A protein surface that mixes acidic, basic and greasy side chains is awkward to bind. Charged groups give up their water only at a cost, so a binder must offer them partners while also covering the nonpolar patches between them. Here that surface belongs to a putative 3-methyladenine DNA glycosylase from the Bacteroidota/Chlorobiota group, and the binder is a nanobody. However plausible they look, all structures and binding effects below are computed, not measured.

Target sequence: MNSKIPEKDFYLNDALTVSKELLGMLLVRKTGKKFAAVRIVETEAYIGEHDPACHAFGKVTNRNSVMFGQEGRAYVYFIYGYYYCFNAVCGKEGVGNAVLIRAGEPEQGIDIMRFNRPDVKNDIELTNGPSKLCMALNIDKTLNGSDITDPESKVFITGNSGTDDFDINISRRIGLNKGIEFPYRFFIKDNPYVTKHKFNKEIINN

Starting nanobody: QVQLVESGGGLVQVGGSLRLSCVVSGSIYSFFRMGWYRQAPGKRREMVADISSFGTTNYAGSVKGRFTISRDNAKKTSYLQMNNVKPEDTGVYYCRLPSRFSYWGQGTQVTVSS

Modelled complex:
Amino acid sequence: MNSKIPEKDFYLNDALTVSKELLGMLLVRKTGKKFAAVRIVETEAYIGEHDPACHAFGKVTNRNSVMFGQEGRAYVYFIYGYYYCFNAVCGKEGVGNAVLIRAGEPEQGIDIMRFNRPDVKNDIELTNGPSKLCMALNIDKTLNGSDITDPESKVFITGNSGTDDFDINISRRIGLNKGIEFPYRFFIKDNPYVTKHKFNKEIINN
Amino acid sequence: QVQLVESGGGLVQVGGSLRLSCVVSGSIYSFFRMGWYRQAPGKRREMVADISSFGTTNYAGSVKGRFTISRDNAKKTSYLQMNNVKPEDTGVYYCRLPSRFSYWGQGTQVTVSS
């Protein structure tokens, strides 16, 4: 990896800014000497102060305590009894903001992702959703609280040596029953690894 | 590409006031936090103040109550109002936009004289 890791103060930006800026970056999973990496193509912002869909809305709990901690930490949670979701904590300590990484394009270690998801036949389906991404990268609760700004961590986010010449689409977030009106989902236009959803055609241009 | 241009530095007497400006030029996708840092000769660059895109401020203890950071998002500009300056405020002042690429300005010299 010949890319620069963003410093912790990048994660002090608001969740909307971080959500957009993480597009095109690499989410890297380190297992021993092996690396698997996806180019981030889809994110969602969660803002604890205002957003009833955010885990941090209202108060600190055991589940969400990492969200109130230091910026630039992984917040990994278990959902639906089967799945993990990976988030980057952002904003000042105590604020409770996060960016959900929803989908990625395999950049390195696709053989590792296939091994982790042996029943998936189409490579696009390896990582085109938040739980799929975590399964492909072997991300689970043991990574909760990891420092994503440290290249010695088992999971971190780094710059891609590739290009930033893509357009960003904005939509409502997927799978919510509250806070449904907020335009807090961001994804790379025309990228096949973006989660398949009707909102992909319901773009909010601002 | 993003460029940050500081202005307003110069010579100021102890107890005096000075206002620094930082204009952001070029294309960016969103509004970032904007910060001011300073570096005295032979010392490490240190944080002075920062301000979120929504106007929330944070200050180093050494300047709290004397300096005020503000921003004008329409002009893509951050301001640092320096009041009651002290000799230890002498240094090169840099603005910073903490993106994934960590943009910095070229710096503007502030010299506090008795």

Numbering runs sequentially along each chain and follows no antibody scheme. Each mutant is built on, and compared with, the current lead, which at first is the starting nanobody.

The first mutant is R100K, in the nanobody's CDR3. The model cannot place the starting design reliably, so the arginine has no known partners. The model says R100K weakens binding. The mutant has no dependable pose either, so contacts cannot explain the result, though lysine keeps the charge while offering fewer hydrogen-bond donors.

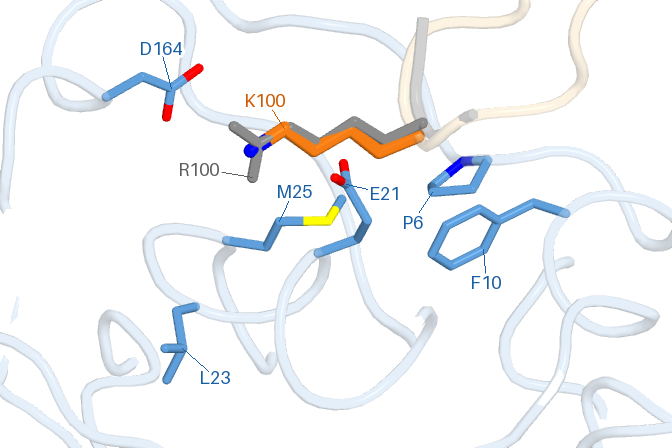
R100K near target F10, E21, M25 and D164, with the old side chain gray, the new one orange and target residues blue, as in all the close-ups. Here and below, any dashes link polar atoms that lie close in one sampled model; only those that persist from model to model count as bonds in the text.

R100A and S102Y change two CDR3 residues, again with no established contacts. The predicted change in binding is a decrease. The pair removes a charge and adds an aromatic ring, but the placement remains uncertain and neither swap can be singled out.

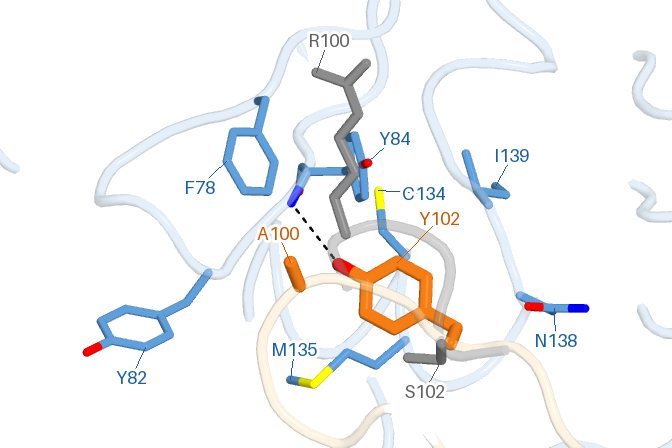
R100A and S102Y, with the old binder laid onto the new pose, near target F78, Y82, Y84 and M135.

N58D turns a CDR2 amide, whose partners are likewise unknown, into an acid of almost the same shape. This swap is predicted to favor binding, and the mutant becomes the current lead. The nanobody now takes a well-defined pose in which D58 forms a salt bridge with target K92. That charge pair probably helps fix its orientation.

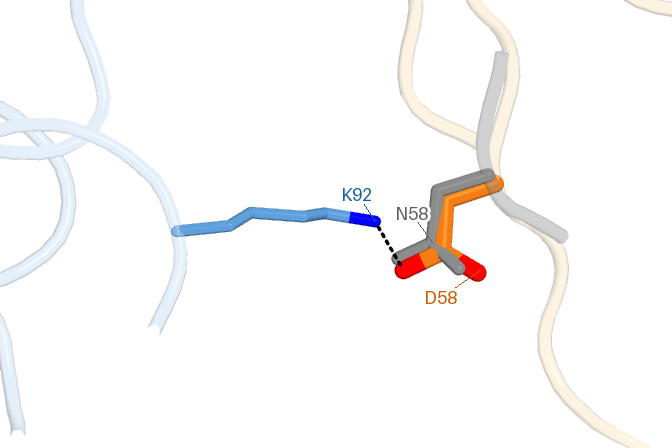
N58D beside target K92.

F32Y and R100H come next. In the current lead, F32 of CDR1 rests against target T17 and E21. R100 lies against target F10 and M25, hydrogen-bonds to the backbone of E21 and L23, and forms salt bridges with E21 and D164. In the screen, the pair is predicted to weaken binding greatly, and the defined pose is lost. Histidine is short and mostly neutral, so it probably cannot bridge the two acids, although the added hydroxyl at 32 may also matter.

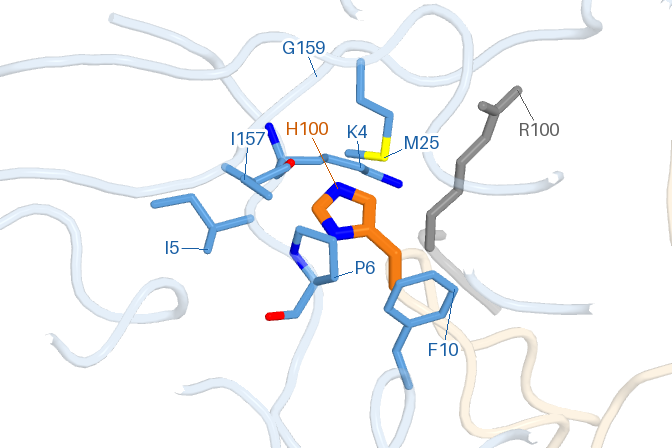
R100H laid onto the earlier design's pose, near target K4, P6, F10 and M25.

S99V and R100M replace a CDR3 serine that only grazes target F10, along with the arginine that links E21 and D164. The model says this pair weakens the interface severely, leaving no reliable placement. Methionine is long and nonpolar like the arginine stem but has no charge, which suggests that packing alone is insufficient here. The valine's share is unknown.

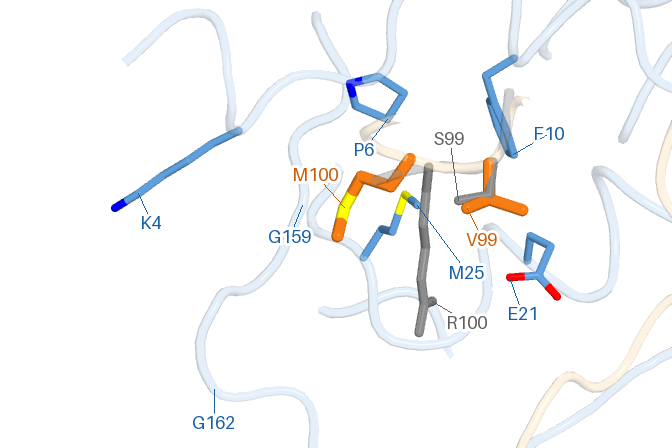
R100M and S99V near target P6, F10, E21 and M25.

F32A and R100K alter the ring that covers target T17 and E21, and again the arginine between the acids. The computed effect on binding is a large decrease, with no trustworthy pose. Alanine removes the ring, and lysine cannot spread hydrogen bonds as a guanidinium group does. Either loss could be responsible.

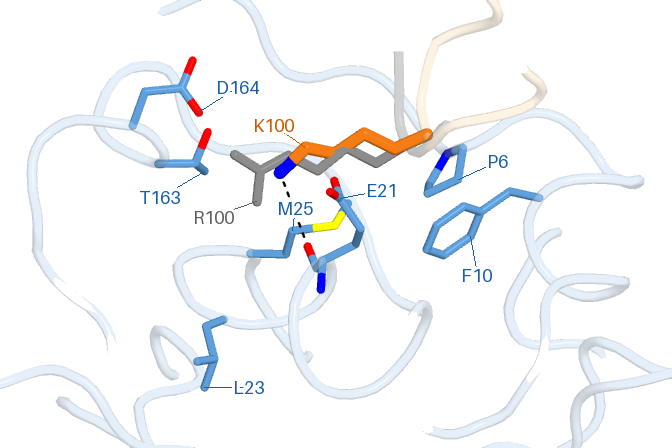
R100K near target F10, E21, L23, M25 and D164.

D58R and R96L change two salt-bridging residues: D58 pairs with target K92, and R96 of CDR3 with target D9. Together the swaps are predicted to disfavor binding, and the pose becomes uncertain. Arginine at 58 would face a like charge, and leucine at 96 cannot pair with an acid, so both plausibly contribute.

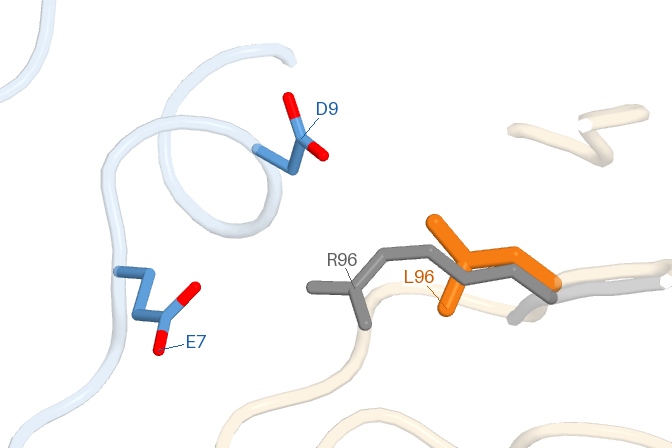
R96L near target E7 and D9.

R33A shortens a CDR1 residue that lies against target L12 and N13, hydrogen-bonds to N13 through its own backbone, and sits near the like charge of target K92. The screen predicts much weaker binding, and the nanobody no longer settles in one place. The arginine's packing seems to be worth more than any repulsion from K92 costs.

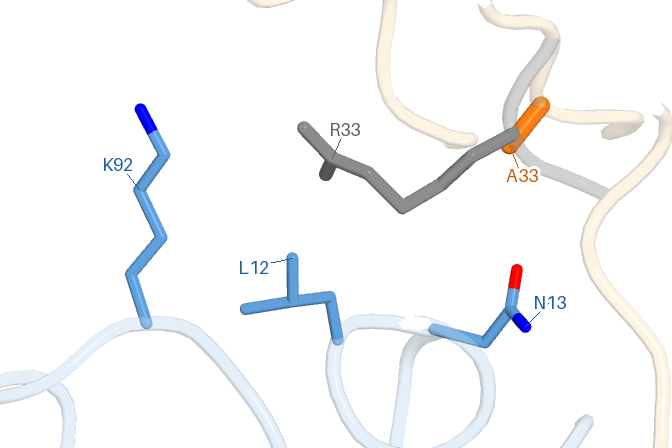
R33A laid onto the earlier design's pose, near target L12, N13 and K92.

F101D replaces a CDR3 ring that leans on target N160, S161 and G162. The model says F101D strengthens the interface, and the mutant becomes the current lead. D101 holds no lasting contact at this stage, but its neighbor R100 gains packing against target E21. Removing a bulky ring from a polar stretch may let the loop seat better.

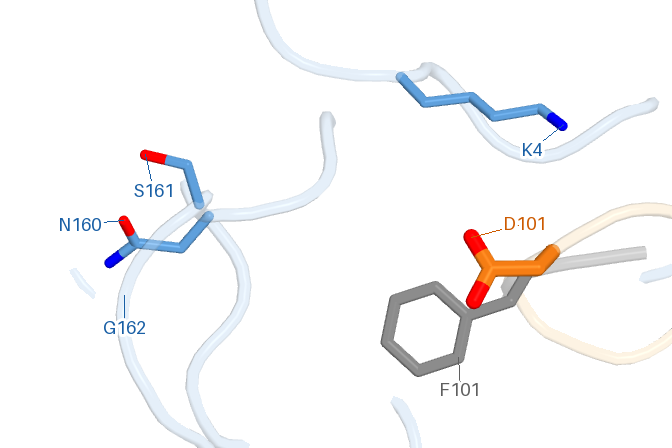
F101D near target K4, N160, S161 and G162.

I28L and F31T both fall in CDR1. I28 has no persistent partner, while the backbone of F31 hydrogen-bonds to target T17. The predicted change in binding is an increase, and both swaps join the current lead. L28 also stays clear of the target, and T31 merely brushes T17. The contacts do not explain this gain.

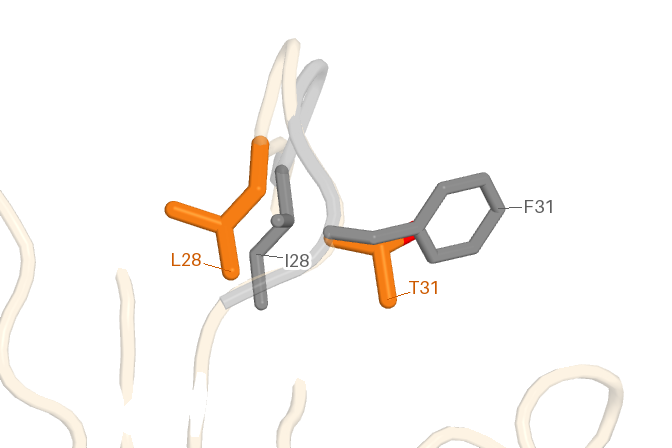
F31T and I28L, with no target residue close enough to be drawn.

P98T changes a CDR3 proline that sits against target D9 and makes a backbone hydrogen bond to N13. The swap is predicted to disfavor binding. T98 keeps both contacts, and the loop adds hydrogen bonds to target E7 and a salt bridge from D101 to target K4, but R100 loses its packing against E21. The new polar contacts may not repay that loss, especially as threonine covers no additional target residue.

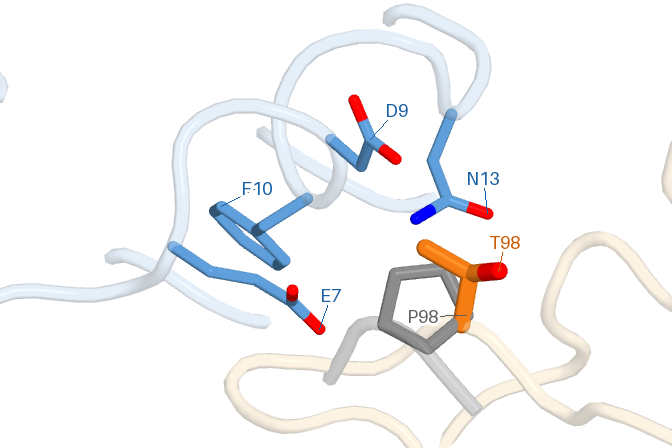
P98T near target E7, D9, F10 and N13.

D58Y replaces the acid that now both lies against target K92 and pairs with its charge. In the screen, D58Y is predicted to weaken binding. Tyrosine still touches the lysine, and nanobody Y29 gains contact with target I168, but the salt bridge is gone. Together with N58D, this suggests that the negative charge is what counts at 58.

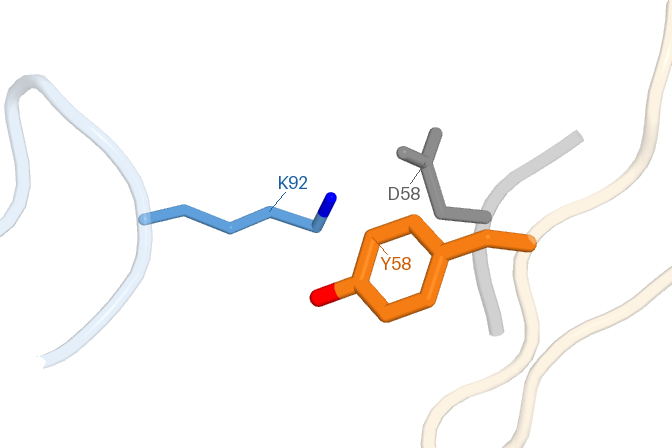
D58Y beside target K92.

R100Y acts alone on the arginine that contacts target F10, E21 and M25 and pairs with E21 and D164. The model says R100Y weakens the interface drastically, and no credible pose remains. A ring could suit the nonpolar residues but cannot balance two acids. Every replacement tried here fares poorly, lysine included, so the site probably needs both the charge and the shape of arginine.

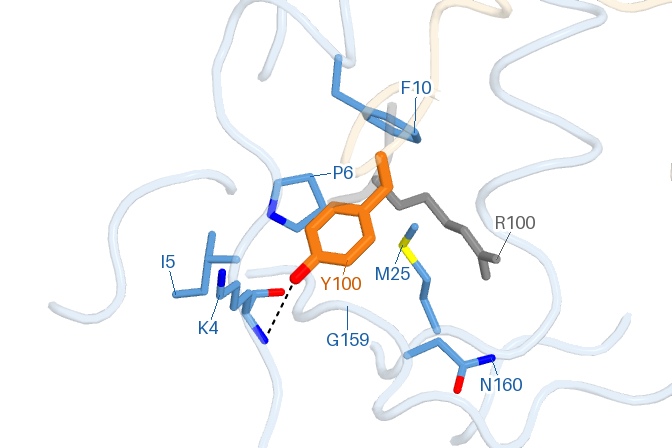
R100Y near target K4, P6, F10 and M25.

P98Y and S102G change the proline that meets target D9 and N13, and a serine that touches and hydrogen-bonds to target E7. The computed effect on binding is a large increase, and this mutant becomes the current lead. Y98 keeps the proline's contacts and also reaches target L12, while G102 just skims K4. Elsewhere, nanobody Y29 settles against target K20 and I168 and nanobody D50 pairs with K92, though R33 loses its packing against N13. The ring may fill space beside L12 while glycine eases the loop, but the credit cannot be divided.

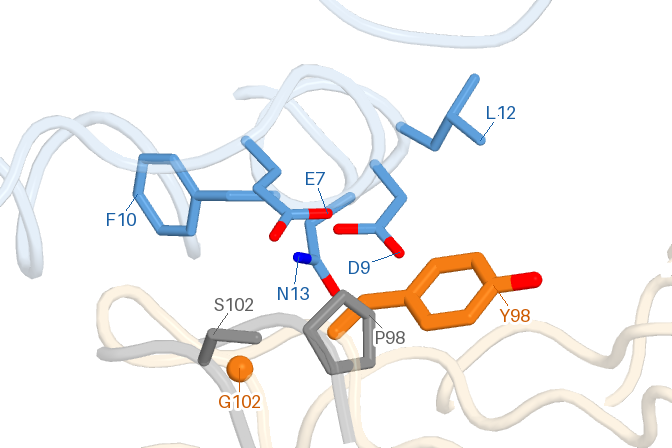
P98Y and S102G near target E7, D9, F10, L12 and N13.

Y98N replaces the ring lying across target D9 and L12 and leaves G102 in place. This swap is predicted to disfavor binding. N98 retains the contacts with D9 and N13 and adds a hydrogen bond to the D9 backbone, and nanobody S53 gains one to target D14, but position 98 no longer reaches L12. As with threonine, extra polar bonds bring no net gain, suggesting that the ring's coverage matters more.

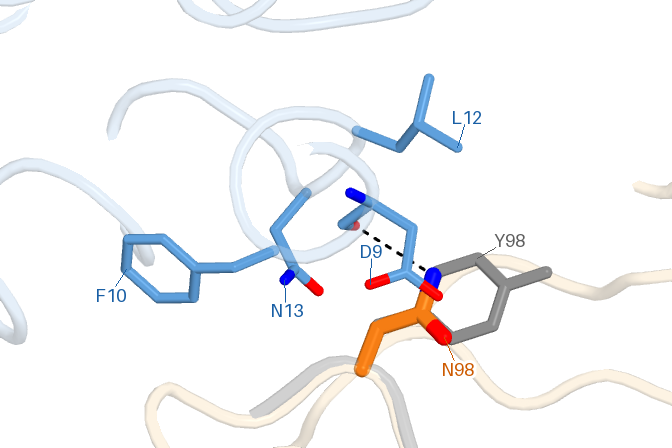
Y98N near target D9, F10, L12 and N13.

F32T and R33W alter adjacent CDR1 residues. F32 covers target T17 and E21, while R33 lies along L12 near K92 and hydrogen-bonds with the L12 backbone and N13. The screen predicts far weaker binding, with no dependable pose. Threonine gives up the ring, and tryptophan may be too rigid to follow the arginine's path. Their separate effects are unknown.

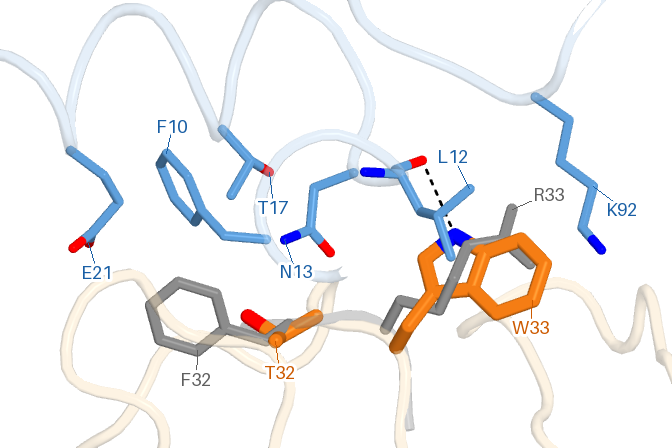
R33W and F32T near target L12, N13, T17, E21 and K92.

The best design overall is the P98Y and S102G mutant, which also carries N58D, F101D, I28L and F31T. It is predicted to bind far better than the start, with a confidently modelled interface.

Final nanobody: QVQLVESGGGLVQVGGSLRLSCVVSGSLYSTFRMGWYRQAPGKRREMVADISSFGTTDYAGSVKGRFTISRDNAKKTSYLQMNNVKPEDTGVYYCRLYSRDGYWGQGTQVTVSS

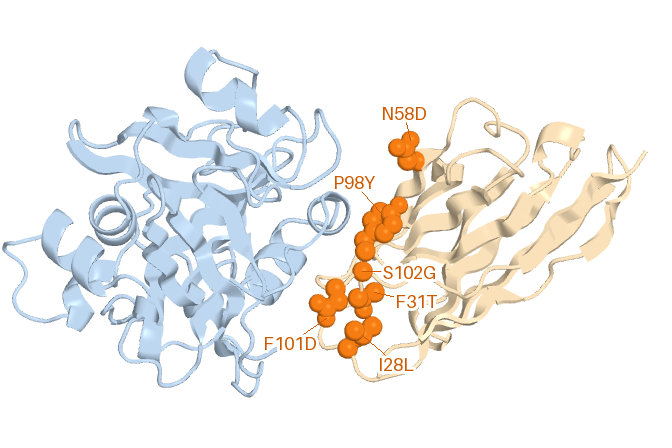
The whole final complex, with the target pale blue, the binder pale orange and the side chains that differ from the start as orange spheres.

For this target, the predictions favor arginine at nanobody position 100, lying against target F10 and M25 and bridging E21 and D164. They also favor an acid at 58 facing target K92, which nanobody D50 joins, arginine at 33 along target L12, and tyrosine at 98 across target D9 and L12. Nanobody F32, over target T17 and E21, and R96, paired with target E7 and D9, look worth keeping, although neither is tested alone. Nanobody Y29, S30 and F54 round out the interface at target K20 and I168, E21, and D14, respectively. Aspartate is preferred to phenylalanine at 101, where its backbone ends up hydrogen-bonded to target K4.

The changes to avoid, by the same predictions, are replacing R100 even with lysine, trimming R33, removing the charge at 58, and putting a small polar residue at 98. Extra hydrogen bonds are not expected to help when they come at the cost of packing.